Client: The target is tyrosyl-tRNA synthase from Mycobacteriales, possibly just one domain of it: MRETTVAELKPGSPDGIVDLLVASGLSASKGAARRTIHEGGVSVNNIRVDNEEWVPQSSDFLHGRWLVLRRGKRSIAGVERIG

The starting design is a 94-residue minibinder: MPKKEIKKLKKGIRKQYRRVKRLGLEDDPEIKDLAEKVDFYIYLLELMEDNGIDPEAIKKALKVGKKQLKKLKKRVAAQEKKKKGKKKGKKKKR

A model of the two together, with the target as the first chain:
């Protein structure tokens, strides 16, 4: 269910791109997330991510705090790193 | 419609950045936190607008960004008043 524009990422949560897509609600499952990544439909901070094993580095977080995830053309969500 | 509101938000934060710099308030933790939130929401909003995202989602994000800008303006005003009181106290040390 897609209901929020920014999801909070709790300390210690899995933070790989697949986990982030599910946590943000952009993908219904890890399987769906992986498929979308391989199809070229995922971007982070407007940069395409085509490796399902990709993990954001601290430098990828805007102000050290946020990512913007995009799935396809019309699905965008923010992720805020808490802590 | 959302373009105009986003533009207003951008103008608002730029005004506050100039004010913060002029007053030497860049290192106030609350000011820094609020400014970063407004910057992030502007980035998110522009990306959502450019990609035709659901207007209701844009509206919700815009509401949050505006609220953070309002909080920033209040904090800057409070810190400005505090600095002016500090300067008055120093003048009393004749």
């Amino acid at each position: 269910m897609r209901e929020t524009t920014v999801a909070e990422l709790k300390p210690g949560s899995p933070d790989g791109i697949v986990d982030l897509l599910v946590a943000s609600g952009l993908s219904a499952s890890k399987g769906a997330a992986r498929r979308t990544i391989h199809e070229g439909g995922v971007s982070v901070n407007n940069i395409r991510v085509d490796n399902e094993e990709w993990v954001p580095q601290s430098s990828d977080f805007l102000h050290g705090r946020w990512l913007v995830l995009r799935r396809g053309k019309r699905s965008i969500a923010g992720v805020e790193r808490i802590g | 419609m959302p373009k105009k509101e986003i533009k207003k938000l951008k103008k608002g934060i730029r005004k506050q950045y100039r004010r913060v710099k002029r007053l030497g308030l860049e290192d106030d933790p609350e000011i820094k936190d609020l400014a970063e939130k407004v910057d992030f929401y502007i980035y998110l909003l522009e990306l959502m607008e450019d990609n035709g995202i659901d207007p209701e989602a844009i509206k919700k994000a815009l509401k949050v960004g505006k609220k953070q800008l309002k909080k920033l303006k209040k904090r800057v005003a409070a810190q400005e008043k505090k600095k002016k009181g500090k300067k008055k106290g120093k003048k009393k040390k004749r």

Consultant: Every structure and binding effect discussed here is computed rather than measured.

Client: The first trial makes two mutations in the binder, E36R and N51S. What do they replace?

Consultant: Both sit in helix 2. Glu36 forms a salt bridge with target Arg65 and rests against His63 and Trp66, while Asn51 hydrogen-bonds to target Arg70. The pair is predicted to be strongly deleterious, so the starting design remains the baseline. No reliable complex emerges. Arg36 would face another positive charge, and serine may be too short to reach Arg70.

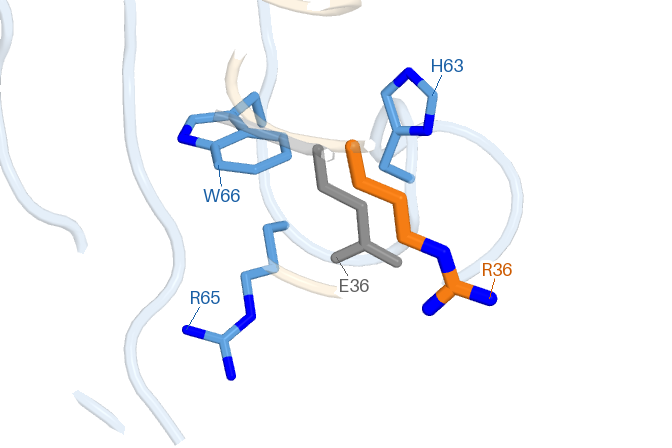
E36R beside target His63, Arg65 and Trp66, with the old side chain gray, the new one orange and target residues blue. Only one of the repeated predictions is pictured each time, with dashes for its possible hydrogen bonds; the text follows the consensus of the predictions, so the two can differ.

Client: What about F40L with M48I?

Consultant: On the same helix, Phe40 lies against target Val6, Leu62, Trp66 and Val68, and Met48 meets target Ile76. The predicted effect is deleterious. The binder's placement becomes uncertain, perhaps because leucine cannot fill the space the ring occupies, though Ile48 may contribute.

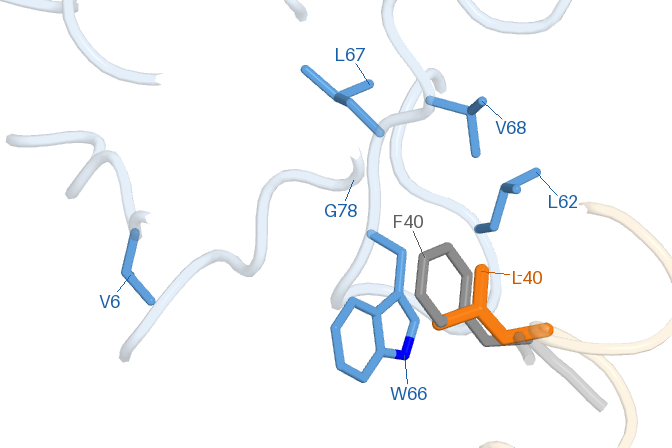
F40L among target Val6, Leu62, Trp66 and Val68.

Client: And D39L with F40Y?

Consultant: Asp39 touches target His63, next to Phe40's hydrophobic patch. This trial is predicted to be strongly deleterious, with no dependable binding arrangement. Tyrosine may push a hydroxyl into nonpolar surroundings, while Leu39 removes a polar partner for the histidine.

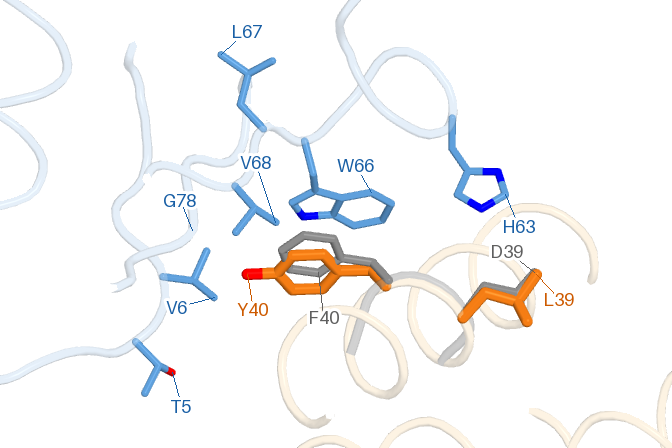
F40Y and D39L overlaid on the baseline's pose, near target Val6, His63, Trp66 and Val68.

Client: How do Y43K and L47M fare?

Consultant: Further along helix 2, Tyr43 contacts target Leu62 and Val68, and Leu47 contacts target Val68 and Ile76. Together the mutations are predicted to be neutral, and neither is kept. Lys43 retains Leu62, while Met47 touches Val68 and target Asn46. Binder Asp39 gains a hydrogen bond to target His63 as Asn51 loses its own, so gains and losses may cancel.

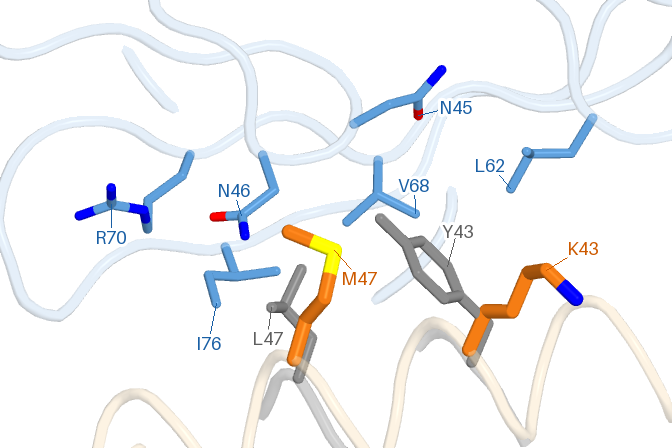
L47M and Y43K near target Asn46, Leu62, Val68 and Ile76.

Client: What happens with E36Q and G52D?

Consultant: Glu36 has its salt bridge to target Arg65, and Gly52, in the loop after helix 2, grazes target Arg74. The prediction is neutral, leaving the baseline unchanged. Gln36 hydrogen-bonds to Arg65 and still rests on target His63 and Trp66, suggesting that the negative charge is dispensable. Asp52 finds no lasting partner.

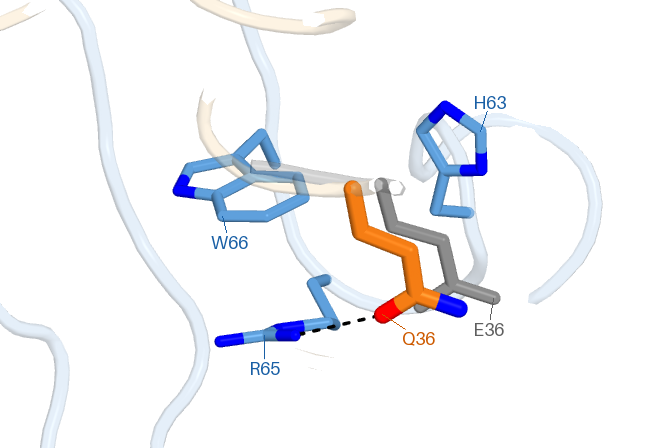
E36Q with target His63, Arg65 and Trp66.

Client: Next come K37D, Y43L and L47H.

Consultant: Lys37 leans on target Trp66, close to the like charge of Arg65. Tyr43 and Leu47 cover target Leu62, Val68 and Ile76 between them. The combination is predicted to be strongly deleterious. It yields no trustworthy complex, so the cause is unclear, although disturbing both neighbors of Val68 could contribute.

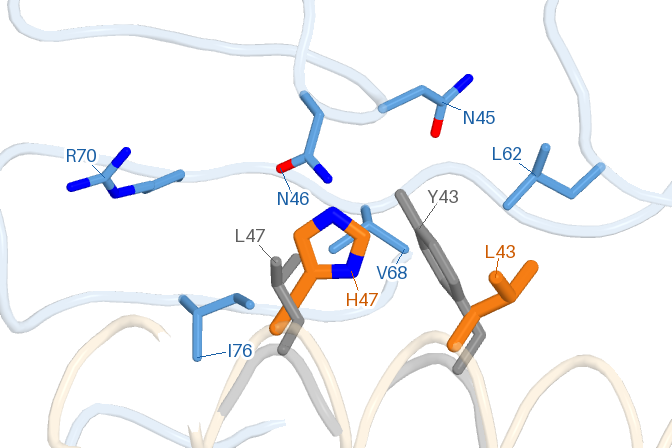
L47H and Y43L near target Leu62, Val68 and Ile76.

Client: What about I13F and A57Q?

Consultant: Ile13, in helix 1, has no steady contact with the target, and Ala57, in helix 3, only brushes target Thr5. These mutations are predicted to be strongly beneficial, and both enter the baseline. Phe13 still has no steady contact, and Gln57 still just skims Thr5. Binder Asp39 gains a hydrogen bond to target His63, but that also appears in the neutral Y43K/L47M trial. The contacts do not explain the gain.

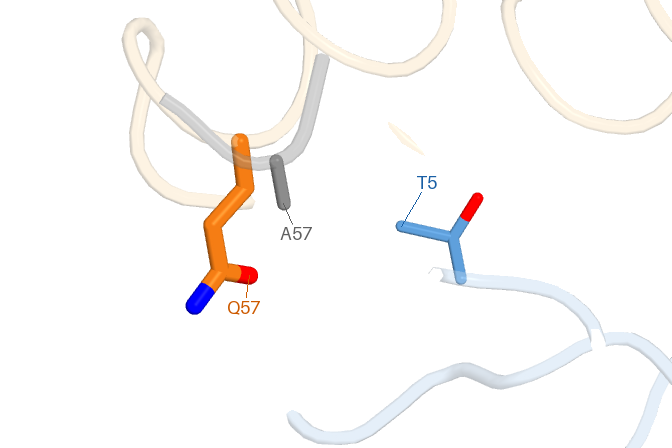
A57Q beside target Thr5.

Client: From there, what do L44I and L47M do?

Consultant: Leu44, in helix 2, touches target Val68, and Leu47 now touches target Asn46, Val68 and Ile76. The pair comes out neutral in the predictions and is dropped. Ile44 adds Ile76, Met47 keeps the same partners, and binder Asn51 loses its hydrogen bond. Similar hydrophobic side chains seem roughly interchangeable here.

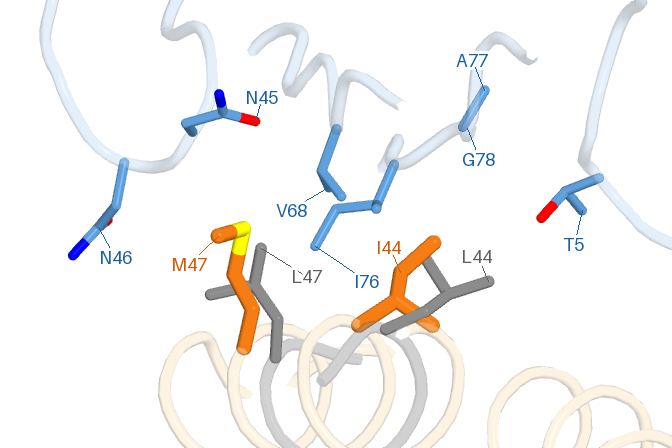
L47M and L44I near target Asn46, Val68 and Ile76.

Client: And E36S, D39E and F40L?

Consultant: Glu36 pairs with target Arg65, Asp39 hydrogen-bonds to target His63, and Phe40 sits against target Val6, Trp66 and Val68. A strongly deleterious effect is predicted, and the binder has no well-defined placement. Losing the ring is again a suspect, but resizing two polar side chains could also break their pairings.

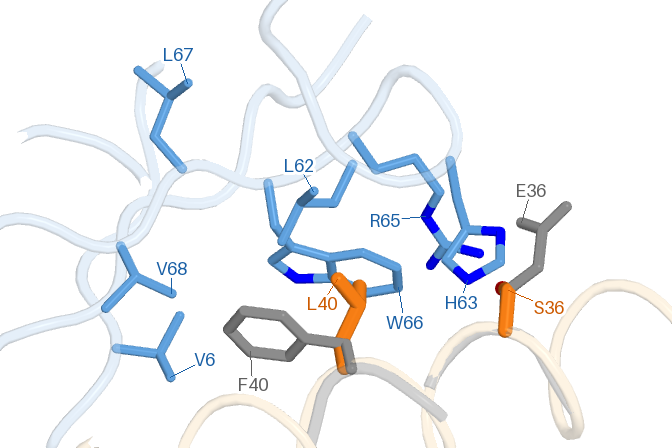
F40L and E36S overlaid on the baseline's pose, near target His63, Arg65, Trp66 and Val68.

Client: What about K37D with N51Y?

Consultant: Lys37 lies on target Trp66 near Arg65. Asn51 hydrogen-bonds to target Arg70 and touches Ile76. The trial is predicted to be deleterious. Asp37 forms a salt bridge with Arg65, but binder Asp33 loses its own, so the bridge merely moves. Tyr51 hydrogen-bonds to target Asn46 and Arg70, yet binder Leu47 loses Ile76 and Asp39 loses its packing against target His63. Those losses may outweigh the additions.

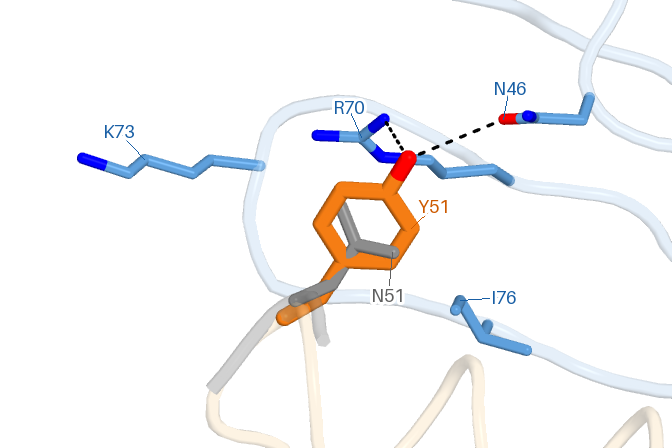
N51Y with target Asn46, Arg70, Lys73 and Ile76.

Client: How about K37Q and F40L?

Consultant: Lys37 and Phe40 both lean on target Trp66, with the ring also covering Val6 and Val68. This pair is predicted to be strongly deleterious, giving no reliable complex. Glutamine should relieve the repulsion from target Arg65, so suspicion falls mainly on Leu40.

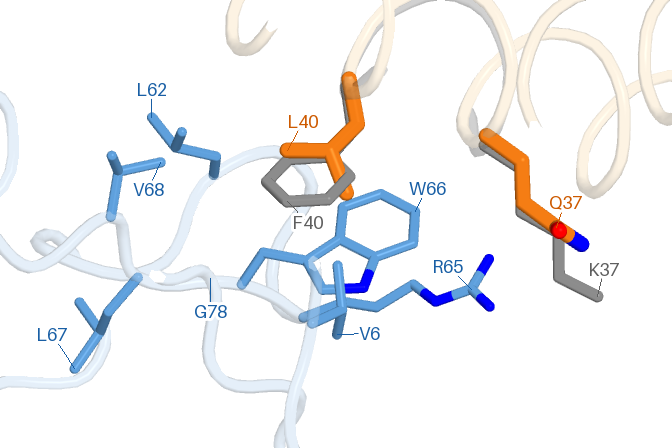
F40L and K37Q near target Val6, Arg65, Trp66 and Val68.

Client: What do N51Q, G52A and Q57S do?

Consultant: Asn51 hydrogen-bonds to target Arg70, Gly52's backbone bonds to target Arg74, and Gln57 grazes target Thr5. The predicted outcome is deleterious. Ala52 and Ser57 preserve their contacts, while Gln51 touches Arg70 without the hydrogen bond. Neutral trials also lose that bond, so it is an incomplete explanation. Alanine might strain the loop, or serine might undo some of the earlier gain.

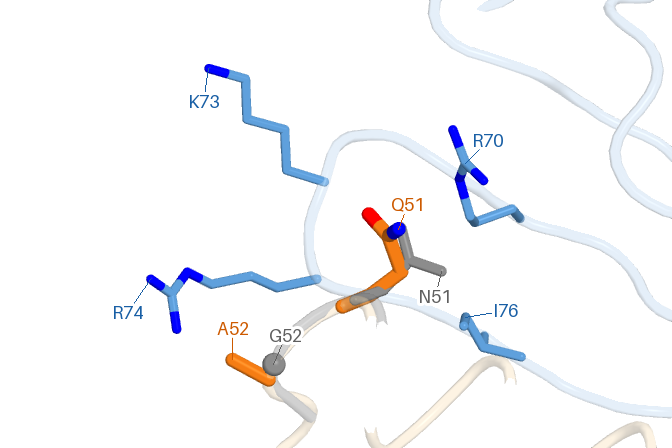
N51Q and G52A near target Arg70, Arg74 and Ile76.

Client: Next are E36Q, L44F and K67R.

Consultant: Glu36 pairs with target Arg65, Leu44 touches only target Val68, and Lys67, in helix 3, has no steady target contact. The set is predicted to be beneficial and joins the baseline. Phe44 spreads across target Val68, Ile76, Ala77 and Gly78, and binder Gln57 gains a hydrogen bond to Ile76's backbone. Gln36 hydrogen-bonds to Arg65, and Arg67 remains unengaged. The ring is the likeliest contributor, since small alanine and glycine residues leave room for it, but it is not tested alone.

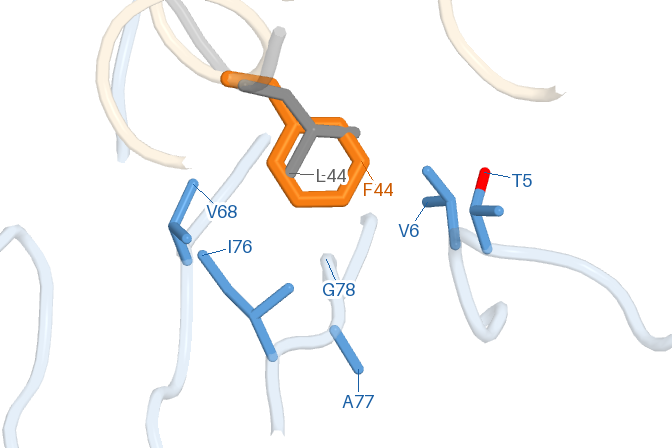
L44F with target Val68, Ile76, Ala77 and Gly78.

Client: What about Y43Q, L47Y and K60H?

Consultant: Tyr43 now hydrogen-bonds to the backbone of target Asn45, besides covering Leu62 and Val68. Leu47 meets target Asn46, Val68 and Ile76, and Lys60, in helix 3, skims target Glu3 and Thr4. Predictions rate this deleterious. Tyr47 adds target Arg70 and His60 still brushes Glu3, but Gln43 loses the hydrogen bond and most packing, and binder Phe40 loses Val68. Poorer coverage of that hydrophobic patch is a plausible cause.

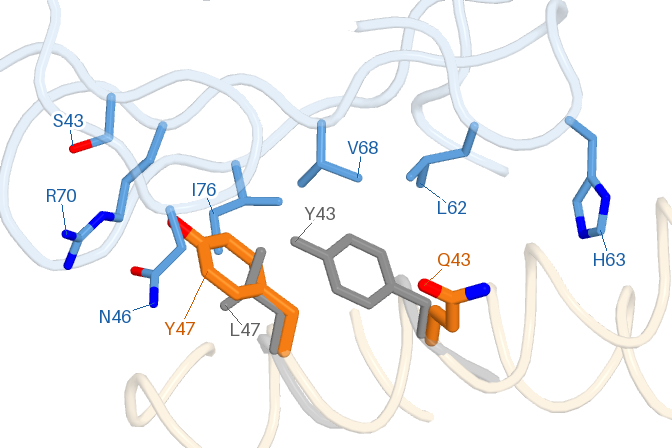
L47Y and Y43Q near target Asn46, Leu62, Val68 and Arg70.

Client: And F40L with F44R?

Consultant: These rings share target Val68, with Phe40 extending toward Trp66 and Phe44 toward Gly78. Replacing both is predicted to be strongly deleterious. No dependable complex forms, probably because one hydrophobic anchor shrinks while the other becomes a charge on a nonpolar surface.

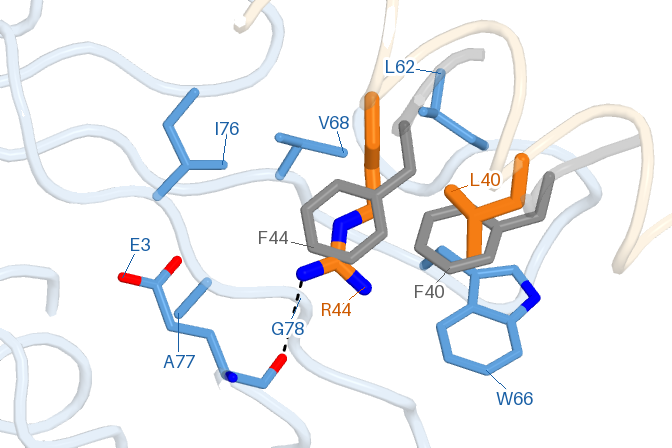
F44R and F40L near target Trp66, Val68, Ile76 and Gly78.

Client: How do Y43V and N51Y fare?

Consultant: Tyr43 engages target Asn45, Leu62 and Val68, and Asn51 hydrogen-bonds to target Arg70. The pair is predicted to be deleterious. Val43 retains only Leu62, and Tyr51 hydrogen-bonds to target Asn46 instead. As in the earlier N51Y trial, Tyr51 touches target Ile76 while binder Leu47 loses it, suggesting that the ring crowds its neighbor.

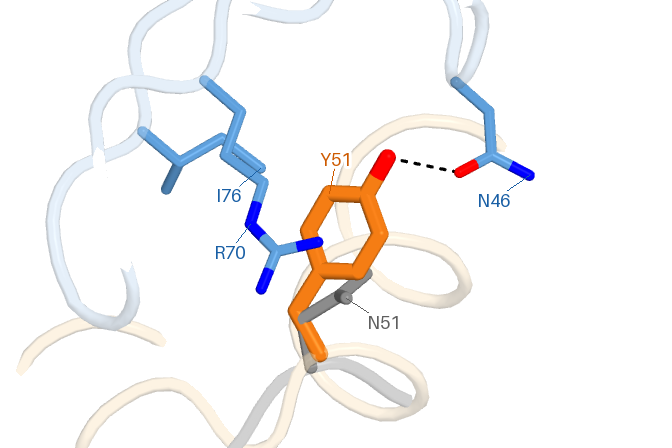
N51Y with target Asn46, Arg70 and Ile76.

Client: What about L47E and Q57Y?

Consultant: Leu47 touches target Asn46, Val68 and Ile76, and Gln57 hydrogen-bonds to Ile76's backbone. The predicted effect is beneficial, and both are kept. Tyr57 preserves that bond and lies against target Arg2, Thr5 and Ile76. Binder Phe44 gains target Val6, and Ala61 gains Thr5. Glu47 retains only Asn46, so tyrosine's broader coverage probably drives the gain, though the two are not separated.

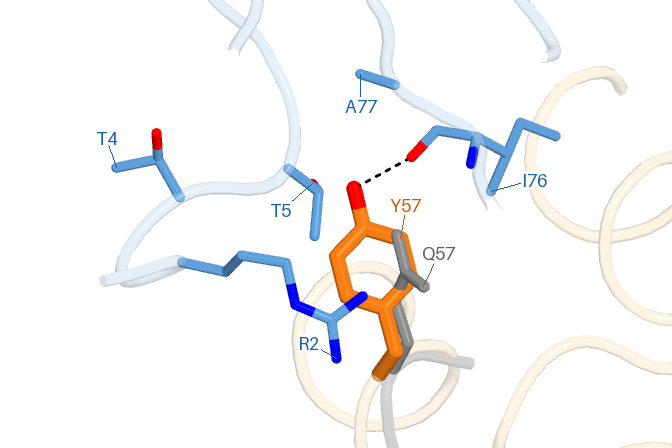
Q57Y with target Arg2, Thr5 and Ile76.

Client: Which design is best overall?

Consultant: This latest one, carrying I13F, E36Q, L44F, L47E, A57Y and K67R. It is predicted to bind far better than the start, with a confidently modelled interface.

Its sequence is: MPKKEIKKLKKGFRKQYRRVKRLGLEDDPEIKDLAQKVDFYIYFLEEMEDNGIDPEYIKKALKVGKRQLKKLKKRVAAQEKKKKGKKKGKKKKR

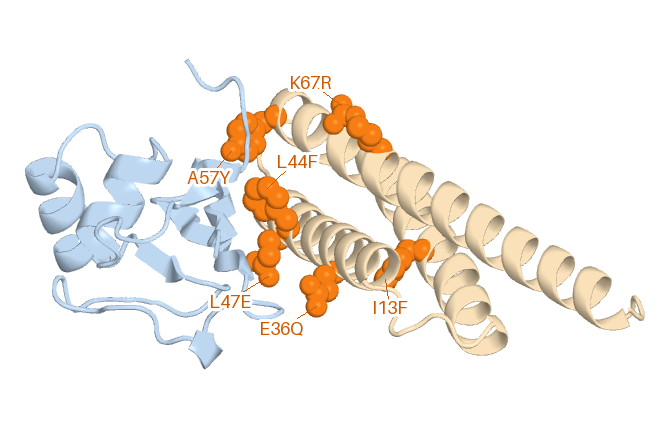
The final complex, with the target pale blue, the binder pale orange and side chains that differ from the start as orange spheres.

Client: What does this target want from a binder?

Consultant: The predictions favor aromatic side chains over its hydrophobic strands. Binder Phe40 covers target Val6, Leu62, Trp66 and Val68, while Phe44 extends across Ile76, Ala77 and Gly78. Tyr43 and Tyr57 flank them, each combining packing with a hydrogen bond to the target backbone, and Met48 and Ile53 add cover on target Ile76.

Around that core they favor polar partners: binder Asp33 and either glutamate or glutamine at 36 for target Arg65, Asp39 for target His63, and Asn51 for target Arg70. Binder position 47 is more permissive, accommodating leucine, methionine or glutamate.

They disfavor replacing Phe40, putting arginine at binder positions 36 or 44, shortening Tyr43 to leucine, valine or glutamine, and enlarging Asn51. Each of those changes comes with other mutations, so the warning is firmest for Phe40, where every replacement accompanies a predicted loss.